# Recognition of 5-hydroxyisourate hydrolase by a nanobody

The surface that this nanobody covers on 5-hydroxyisourate hydrolase, from Alphaproteobacteria, consists mainly of β-strands and their adjoining loops. Small side chains lie there among arginines and acidic residues.

Target sequence: MSASTTGRITTHVLDTATGRPGAGMAVTLVRLSPGAREPIGRFVTSADGRCDGPLLQGAAMTSGVYELTFDVSGWRGDATGFYDEIPIRFRVSDAAAHHHVPLILSPYGYSTYRGS

Starting nanobody sequence: EVQLVESGGGLVQPGGSLTLSCAASGFTVSTNPMAWYRQAPGKKRELVAGISERGRTNYMDSVKGRFTISRDNAKNSVYLQMNSLRAEDTAVYYCATFLYYSSSYDGYISVKTLWGQGTLVTVSS

This is the structural model for those sequences.
Amino acid sequence: MSASTTGRITTHVLDTATGRPGAGMAVTLVRLSPGAREPIGRFVTSADGRCDGPLLQGAAMTSGVYELTFDVSGWRGDATGFYDEIPIRFRVSDAAAHHHVPLILSPYGYSTYRGS
Amino acid sequence: EVQLVESGGGLVQPGGSLTLSCAASGFTVSTNPMAWYRQAPGKKRELVAGISERGRTNYMDSVKGRFTISRDNAKNSVYLQMNSLRAEDTAVYYCATFLYYSSSYDGYISVKTLWGQGTLVTVSS
Repeated sequence: MSASTTGRITTHVLDTATGRPGAGMAVTLVRLSPGAREPIGRFVTSADGRCDGPLLQGAAMTSGVYELTFDVSGWRGDATGFYDEIPIRFRVSDAAAHHHVPLILSPYGYSTYRGS
Repeated sequence: EVQLVESGGGLVQPGGSLTLSCAASGFTVSTNPMAWYRQAPGKKRELVAGISERGRTNYMDSVKGRFTISRDNAKNSVYLQMNSLRAEDTAVYYCATFLYYSSSYDGYISVKTLWGQGTLVTVSS
């Protein structure tokens, strides 16, 4: 192939309450367009809090709006935690770029950012 | 309807072995990430082992080298082979899968963890 995109979407879950990776958390990635949501995939974080490779990469990487959703309540195994699920919606403008979108989770707060 | 049924738990002596089975219905194990979790009394449920859609496995540190997760696509089942069992492995073991669903709040596609009913493993002399 004479050209291909090198872009990818990755994530990582850190549980700040324990200082450990958020292992075993279900994550979904969808692509958004007006009136539609396209499921890209379902993932589970491994013991290191990352997924099995990029969530999306290569020719499938296109510019647009994407959303990661983290099943925090399912991960905790009970309904008493503050967060149920955490959606993170972001824009991919450069489909060739790496978009690392982690979840840094605390009991009553979270952070995300764009890394590479 | 999606169901997960665990079996194979029981009483075993330290150093012994058990194989846990998880029979799935209503979905295909080969196209879904699958995992085993456990919960000891008074403790939170924790990931033990996972297997991705692509077949890549991962394990918690305390079970590496002793436990093996695998799947049999023809039987639509996932297994956990547990060797060199220790008293601290005593727990209820749960099989899990991760399914798309529409959020009840806004209809957006999300993911939900589905659990089986669990199977008890007791490691005791």

Initially, the binder's third complementarity-determining loop, CDR3, lies across the strands bearing target A26, T28, P39, R42 and D71. CDR1 also reaches target R42, CDR2 meets target S46 and D52, and the framework rests against target G24.

All structures and binding outcomes described here are computed predictions, not measurements. Each design makes one edit to the template, the best design so far, and is compared with it.

## F98A

The CDR3 edit F98A underperforms the starting template in silico. The phenylalanine rests on target A26 and V44, while its backbone hydrogen-bonds to target R42. With alanine, the binder cannot be placed reliably, suggesting that this template depends on the ring's nonpolar contact. F98 stays.

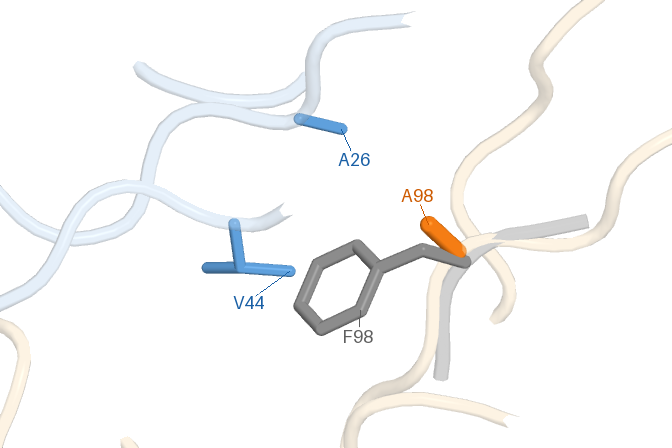
F98A overlaid on the template's pose, with the old side chain in gray, the new in orange, and target A26 and V44 in blue. Each close-up shows one of several predicted models, with close polar atoms joined by dashes; the text follows the consensus of the predictions, so the two can differ.

## N58R

Predicted affinity falls with N58R, in CDR2. The asparagine sits against S46 in a target loop, whereas the arginine design has no dependable binding geometry. A long, charged side chain may be hard to accommodate beside this loop, and the edit is dropped.

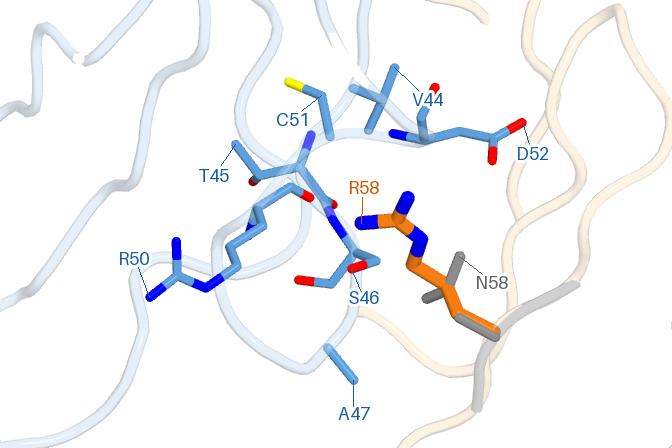
N58R overlaid on the template's pose, near target S46, A47, R50 and D52.

## T31Y

T31Y, in CDR1, is inferior by the score. The threonine only grazes target R42, and with tyrosine the arrangement of the complex becomes uncertain. So marginal a contact does not explain the loss. The template keeps T31.

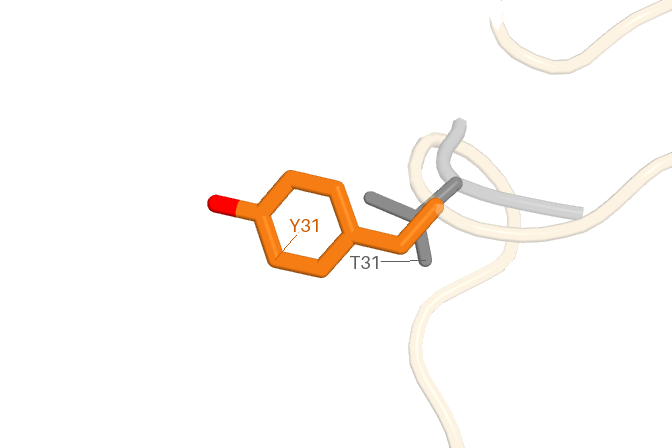
T31Y, with no target residue near enough to be drawn.

## Y101N

Y101N, in CDR3, brings a predicted gain. Neither tyrosine nor asparagine makes lasting contact with the target, so the interface offers no direct explanation. The smaller, polar residue may influence the shape of the loop. This design becomes the template.

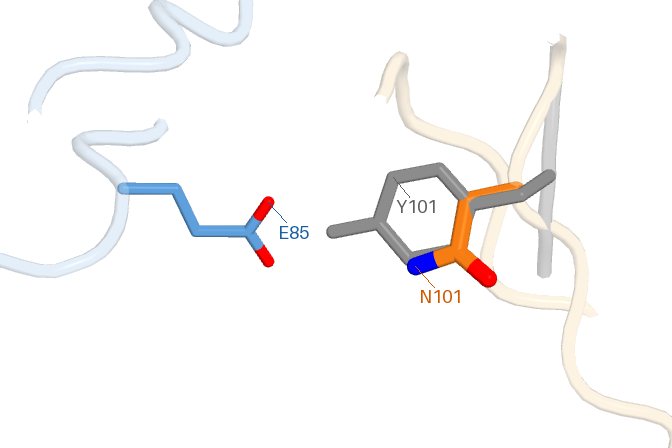
Y101N shown with target E85.

## Y100E

Y100E, at the neighboring CDR3 position, gives a predicted loss and is discarded. In the template, the tyrosine lies against target P39 and R42; with glutamate, no convincing complex emerges. A carboxylate could in principle pair with the arginine, but it probably cannot replace the broad face that a ring offers to proline and arginine.

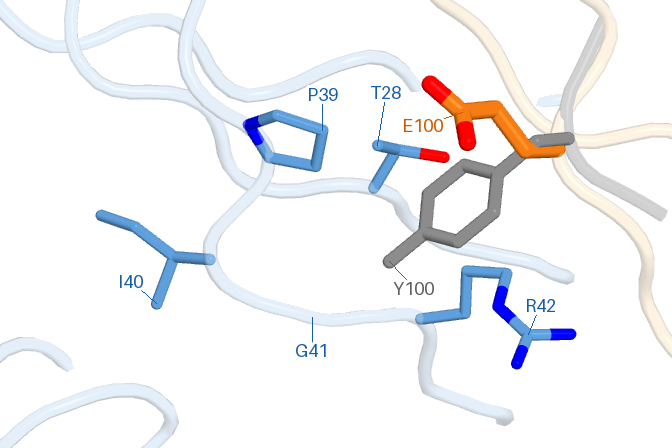
Y100E beside target T28, P39, G41 and R42.

## Y100V

With Y100V, predicted affinity falls steeply. Valine is nonpolar but much shorter than the tyrosine that spans target P39 and R42, and the binder's placement is again unresolved. Hydrophobicity alone seems insufficient here without the reach and flatness of the ring. Y100 is retained.

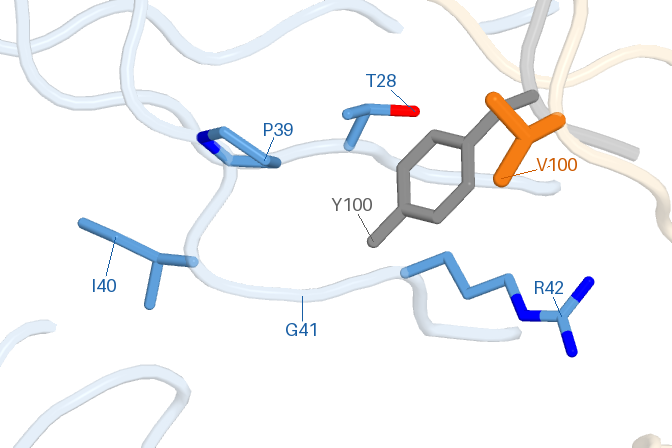
Y100V beside target T28, P39, G41 and R42.

## I109L

The I109L design underperforms in silico. In CDR3, isoleucine touches target V30, R37 and P39, of which leucine keeps only P39. A salt bridge appears elsewhere, between binder R56 and target D52, without making up the difference. The two side chains are isomers, so the position of the branch probably governs the fit. The template is unchanged.

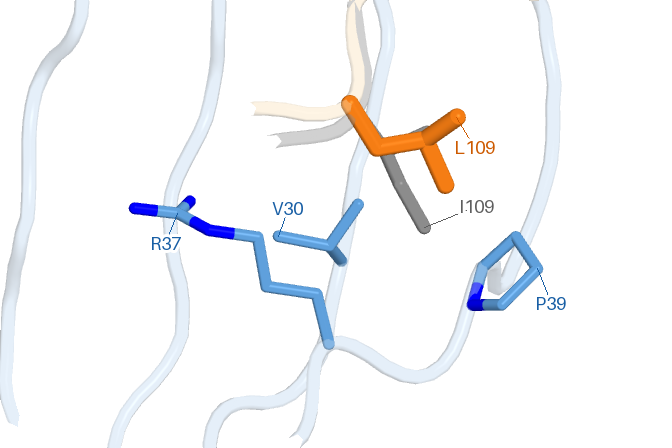
I109L with target V30, R37 and P39.

## N32D

N32D, in CDR1, outperforms the template in silico. The asparagine's hydrogen bond to target R42 becomes a salt bridge, as aspartate supplies a complementary charge with almost the same shape.

The surrounding contacts also shift. Binder P33 meets target V44, binder L47 meets target A23, and binder S52 hydrogen-bonds to target D52. Meanwhile, target R42 gives up a hydrogen bond to the binder's T31 backbone and a salt bridge to binder E53. The gain plausibly reflects both the new charge pair and this resettling. D32 joins N101 in the template.

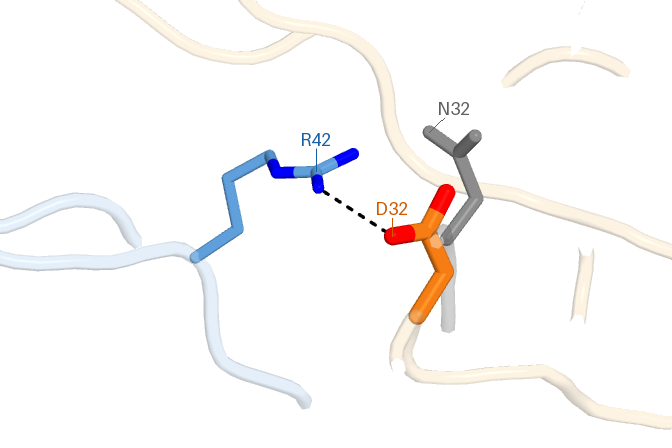
N32D next to target R42.

## V111I

Predicted affinity rises with V111I, in CDR3. Valine covers target A26, V27 and T28; isoleucine preserves those contacts and also reaches target R42. The extra carbon appears to fill a little spare room over the strands while retaining the β-branched shape. I111 is carried forward.

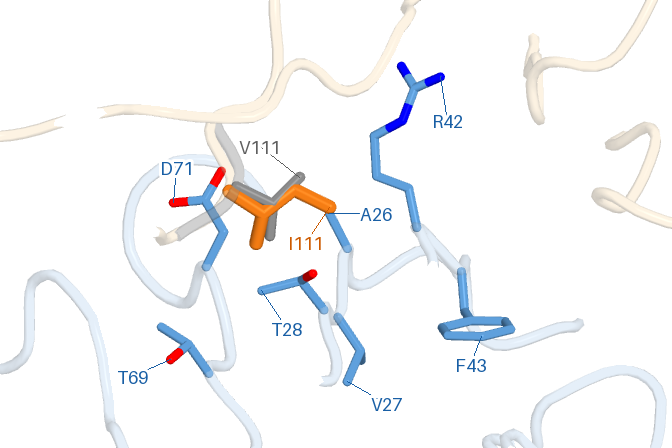
V111I among target A26, V27, T28 and R42.

## R56E

The CDR2 edit R56E produces a large predicted loss. Arginine lies against target D52 and forms a salt bridge with it, whereas glutamate scarcely reaches it. Repulsion between the carboxylates is a likely cause. Binder E53 regains its salt bridge to target R42, but binder P33 loses target V44, and binder L47 loses target A23 and S46. R56 remains in the template.

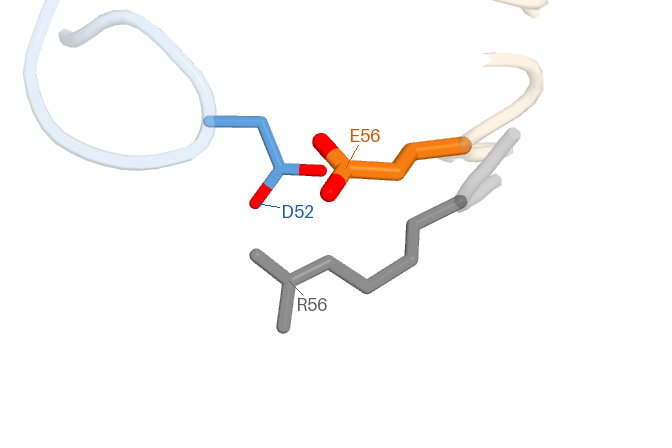
R56E next to target D52.

## Y100D

Y100D is far inferior by the score and is set aside. Aspartate forms a salt bridge to target R42, replacing the ring's contacts with target P39, G41 and R42. Among other shifts, binder P33 exchanges target R42 for F43, and binder S110 leaves target T69. Taken with the glutamate and valine designs, this suggests that broad coverage matters more here than charge, particularly when binder D32 already pairs with the arginine.

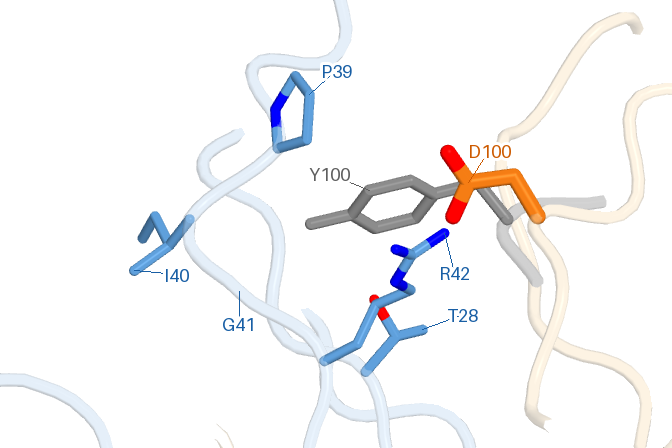
Y100D beside target T28, P39, G41 and R42.

## I111W

I111W underperforms by a wide margin in silico. Isoleucine fits against target A26, V27, T28 and R42, but the tryptophan design yields no trustworthy model of the complex. A space that accepts one carbon more than valine is probably too tight for a rigid indole. The template keeps I111.

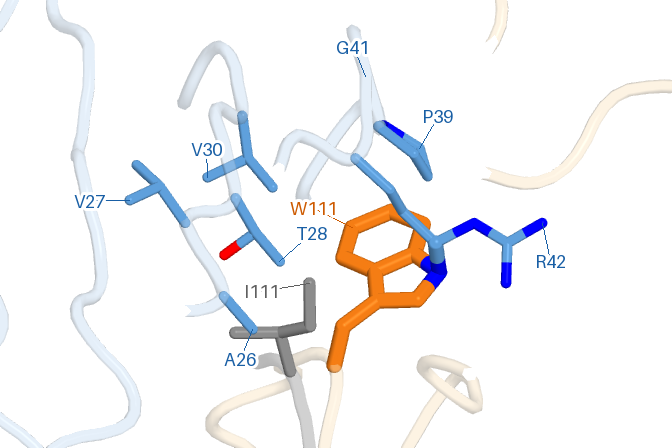
I111W among target A26, V27, T28, P39 and R42.

## D32N

D32N restores the starting residue in CDR1, and predicted affinity falls sharply. The salt bridge to target R42 reverts to a hydrogen bond. Binder T31 recovers its backbone bond to that arginine, but binder P33, L47 and S52 lose contact with target V44, A23 and D52, respectively. Because amide and acid are so similar in size, the reversal supports charge as the useful property. D32 stays.

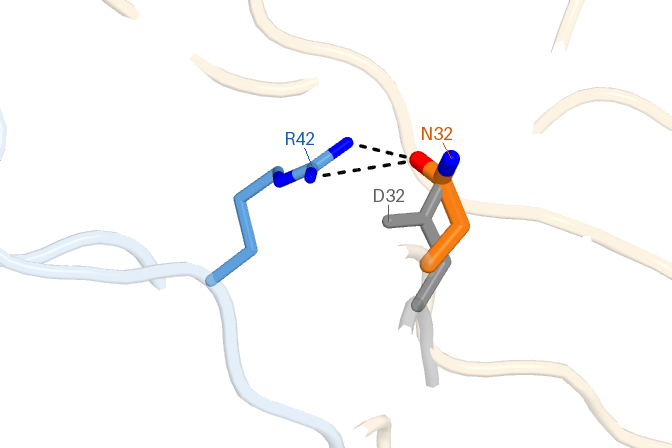
D32N next to target R42.

## F98A

Made on the template carrying N32D, Y101N and V111I, F98A is superior by the score. Alanine gives up target V44 but keeps the contact with target A26 and the backbone hydrogen bond to target R42. Binder P33, L47 and Y108 gain contacts with target F43, A47 and R37, respectively. In exchange, binder Y108 loses a hydrogen bond to target E85, and binder S110 parts from target T69.

The same edit gives a predicted loss in the starting nanobody. Perhaps the intervening edits secure the binder well enough for it to settle differently without the ring, although no design isolates which of them matters. A98 enters the template.

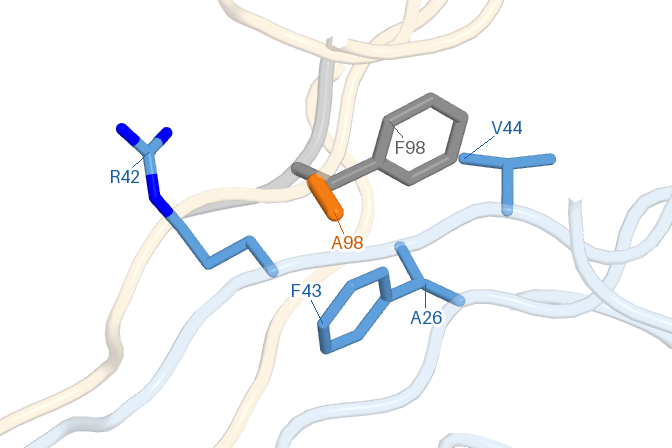
F98A with target A26, R42, F43 and V44.

## T113N

A large predicted loss follows T113N, in CDR3. Threonine hydrogen-bonds to target D71 through both backbone and side chain, while asparagine keeps only the backbone bond. An amide can also donate to a carboxylate, so the failure probably lies in geometry, with the shorter hydroxyl side chain better positioned. T113 is retained.

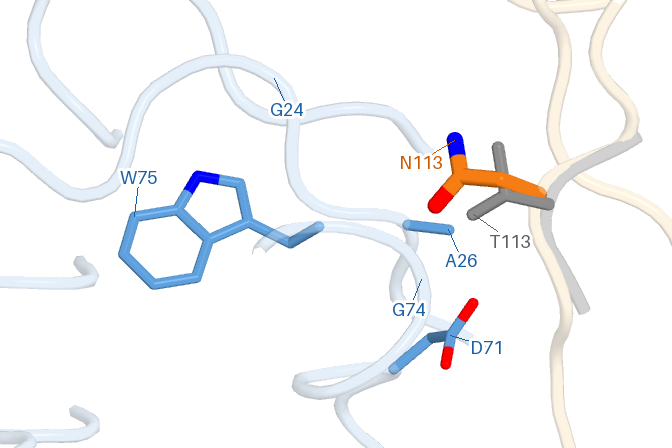
T113N near target A26, D71 and G74.

## R56H

R56H leaves predicted affinity essentially unchanged. Histidine still lies against target D52, with a hydrogen bond replacing the salt bridge, while binder R54 loses its hydrogen bond to the backbone of target P54. Set beside R56E, this suggests that a hydrogen-bond donor can suffice without a full positive charge. With no advantage from the edit, the template keeps R56.

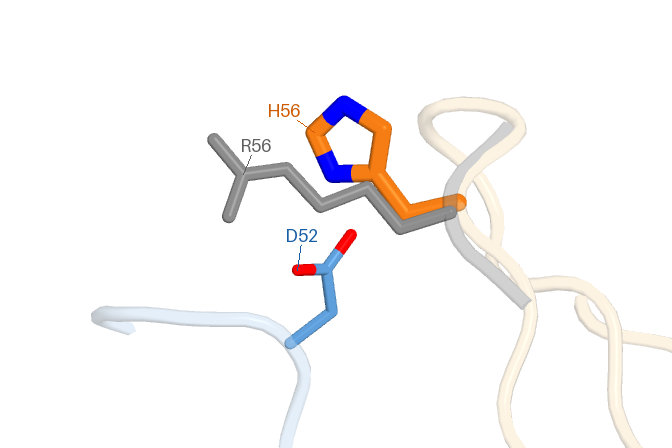
R56H next to target D52.

## The resulting nanobody

The best design combines N32D, F98A, Y101N and V111I. It far outperforms the starting nanobody in silico, and its interface is predicted with confidence.

Final sequence: EVQLVESGGGLVQPGGSLTLSCAASGFTVSTDPMAWYRQAPGKKRELVAGISERGRTNYMDSVKGRFTISRDNAKNSVYLQMNSLRAEDTAVYYCATALYNSSSYDGYISIKTLWGQGTLVTVSS

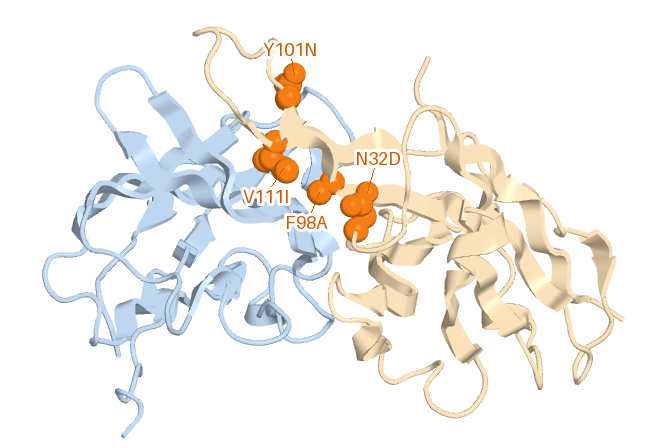
The whole final complex, with the target in pale blue, the binder in pale orange, and side chains that differ from the start as orange spheres.

## What this target wants from a binder

The predictions favor a binder that surrounds target R42 with different kinds of contact: an aspartate at binder position 32 for its charge, the backbone at 98 for a hydrogen bond, and a tyrosine at 100 that also covers target P39. Over the neighboring strand surface, they favor isoleucine at binder positions 109 and 111. Alanine is preferred at binder position 98 only in the later template, and asparagine at 101 helps without a steady contact.

The target's acidic residues are best met by hydrogen-bond donors, with threonine at binder position 113 for target D71 and arginine or histidine at binder position 56 for target D52.

On the binder, the predictions disfavor glutamate at 56, an acid or valine at 100, and the added bulk of tyrosine at 31, arginine at 58 or tryptophan at 111. Even conservative replacements, such as leucine at 109 or asparagine at 32 or 113, lower predicted affinity, which suggests that this surface discriminates finely by shape and charge.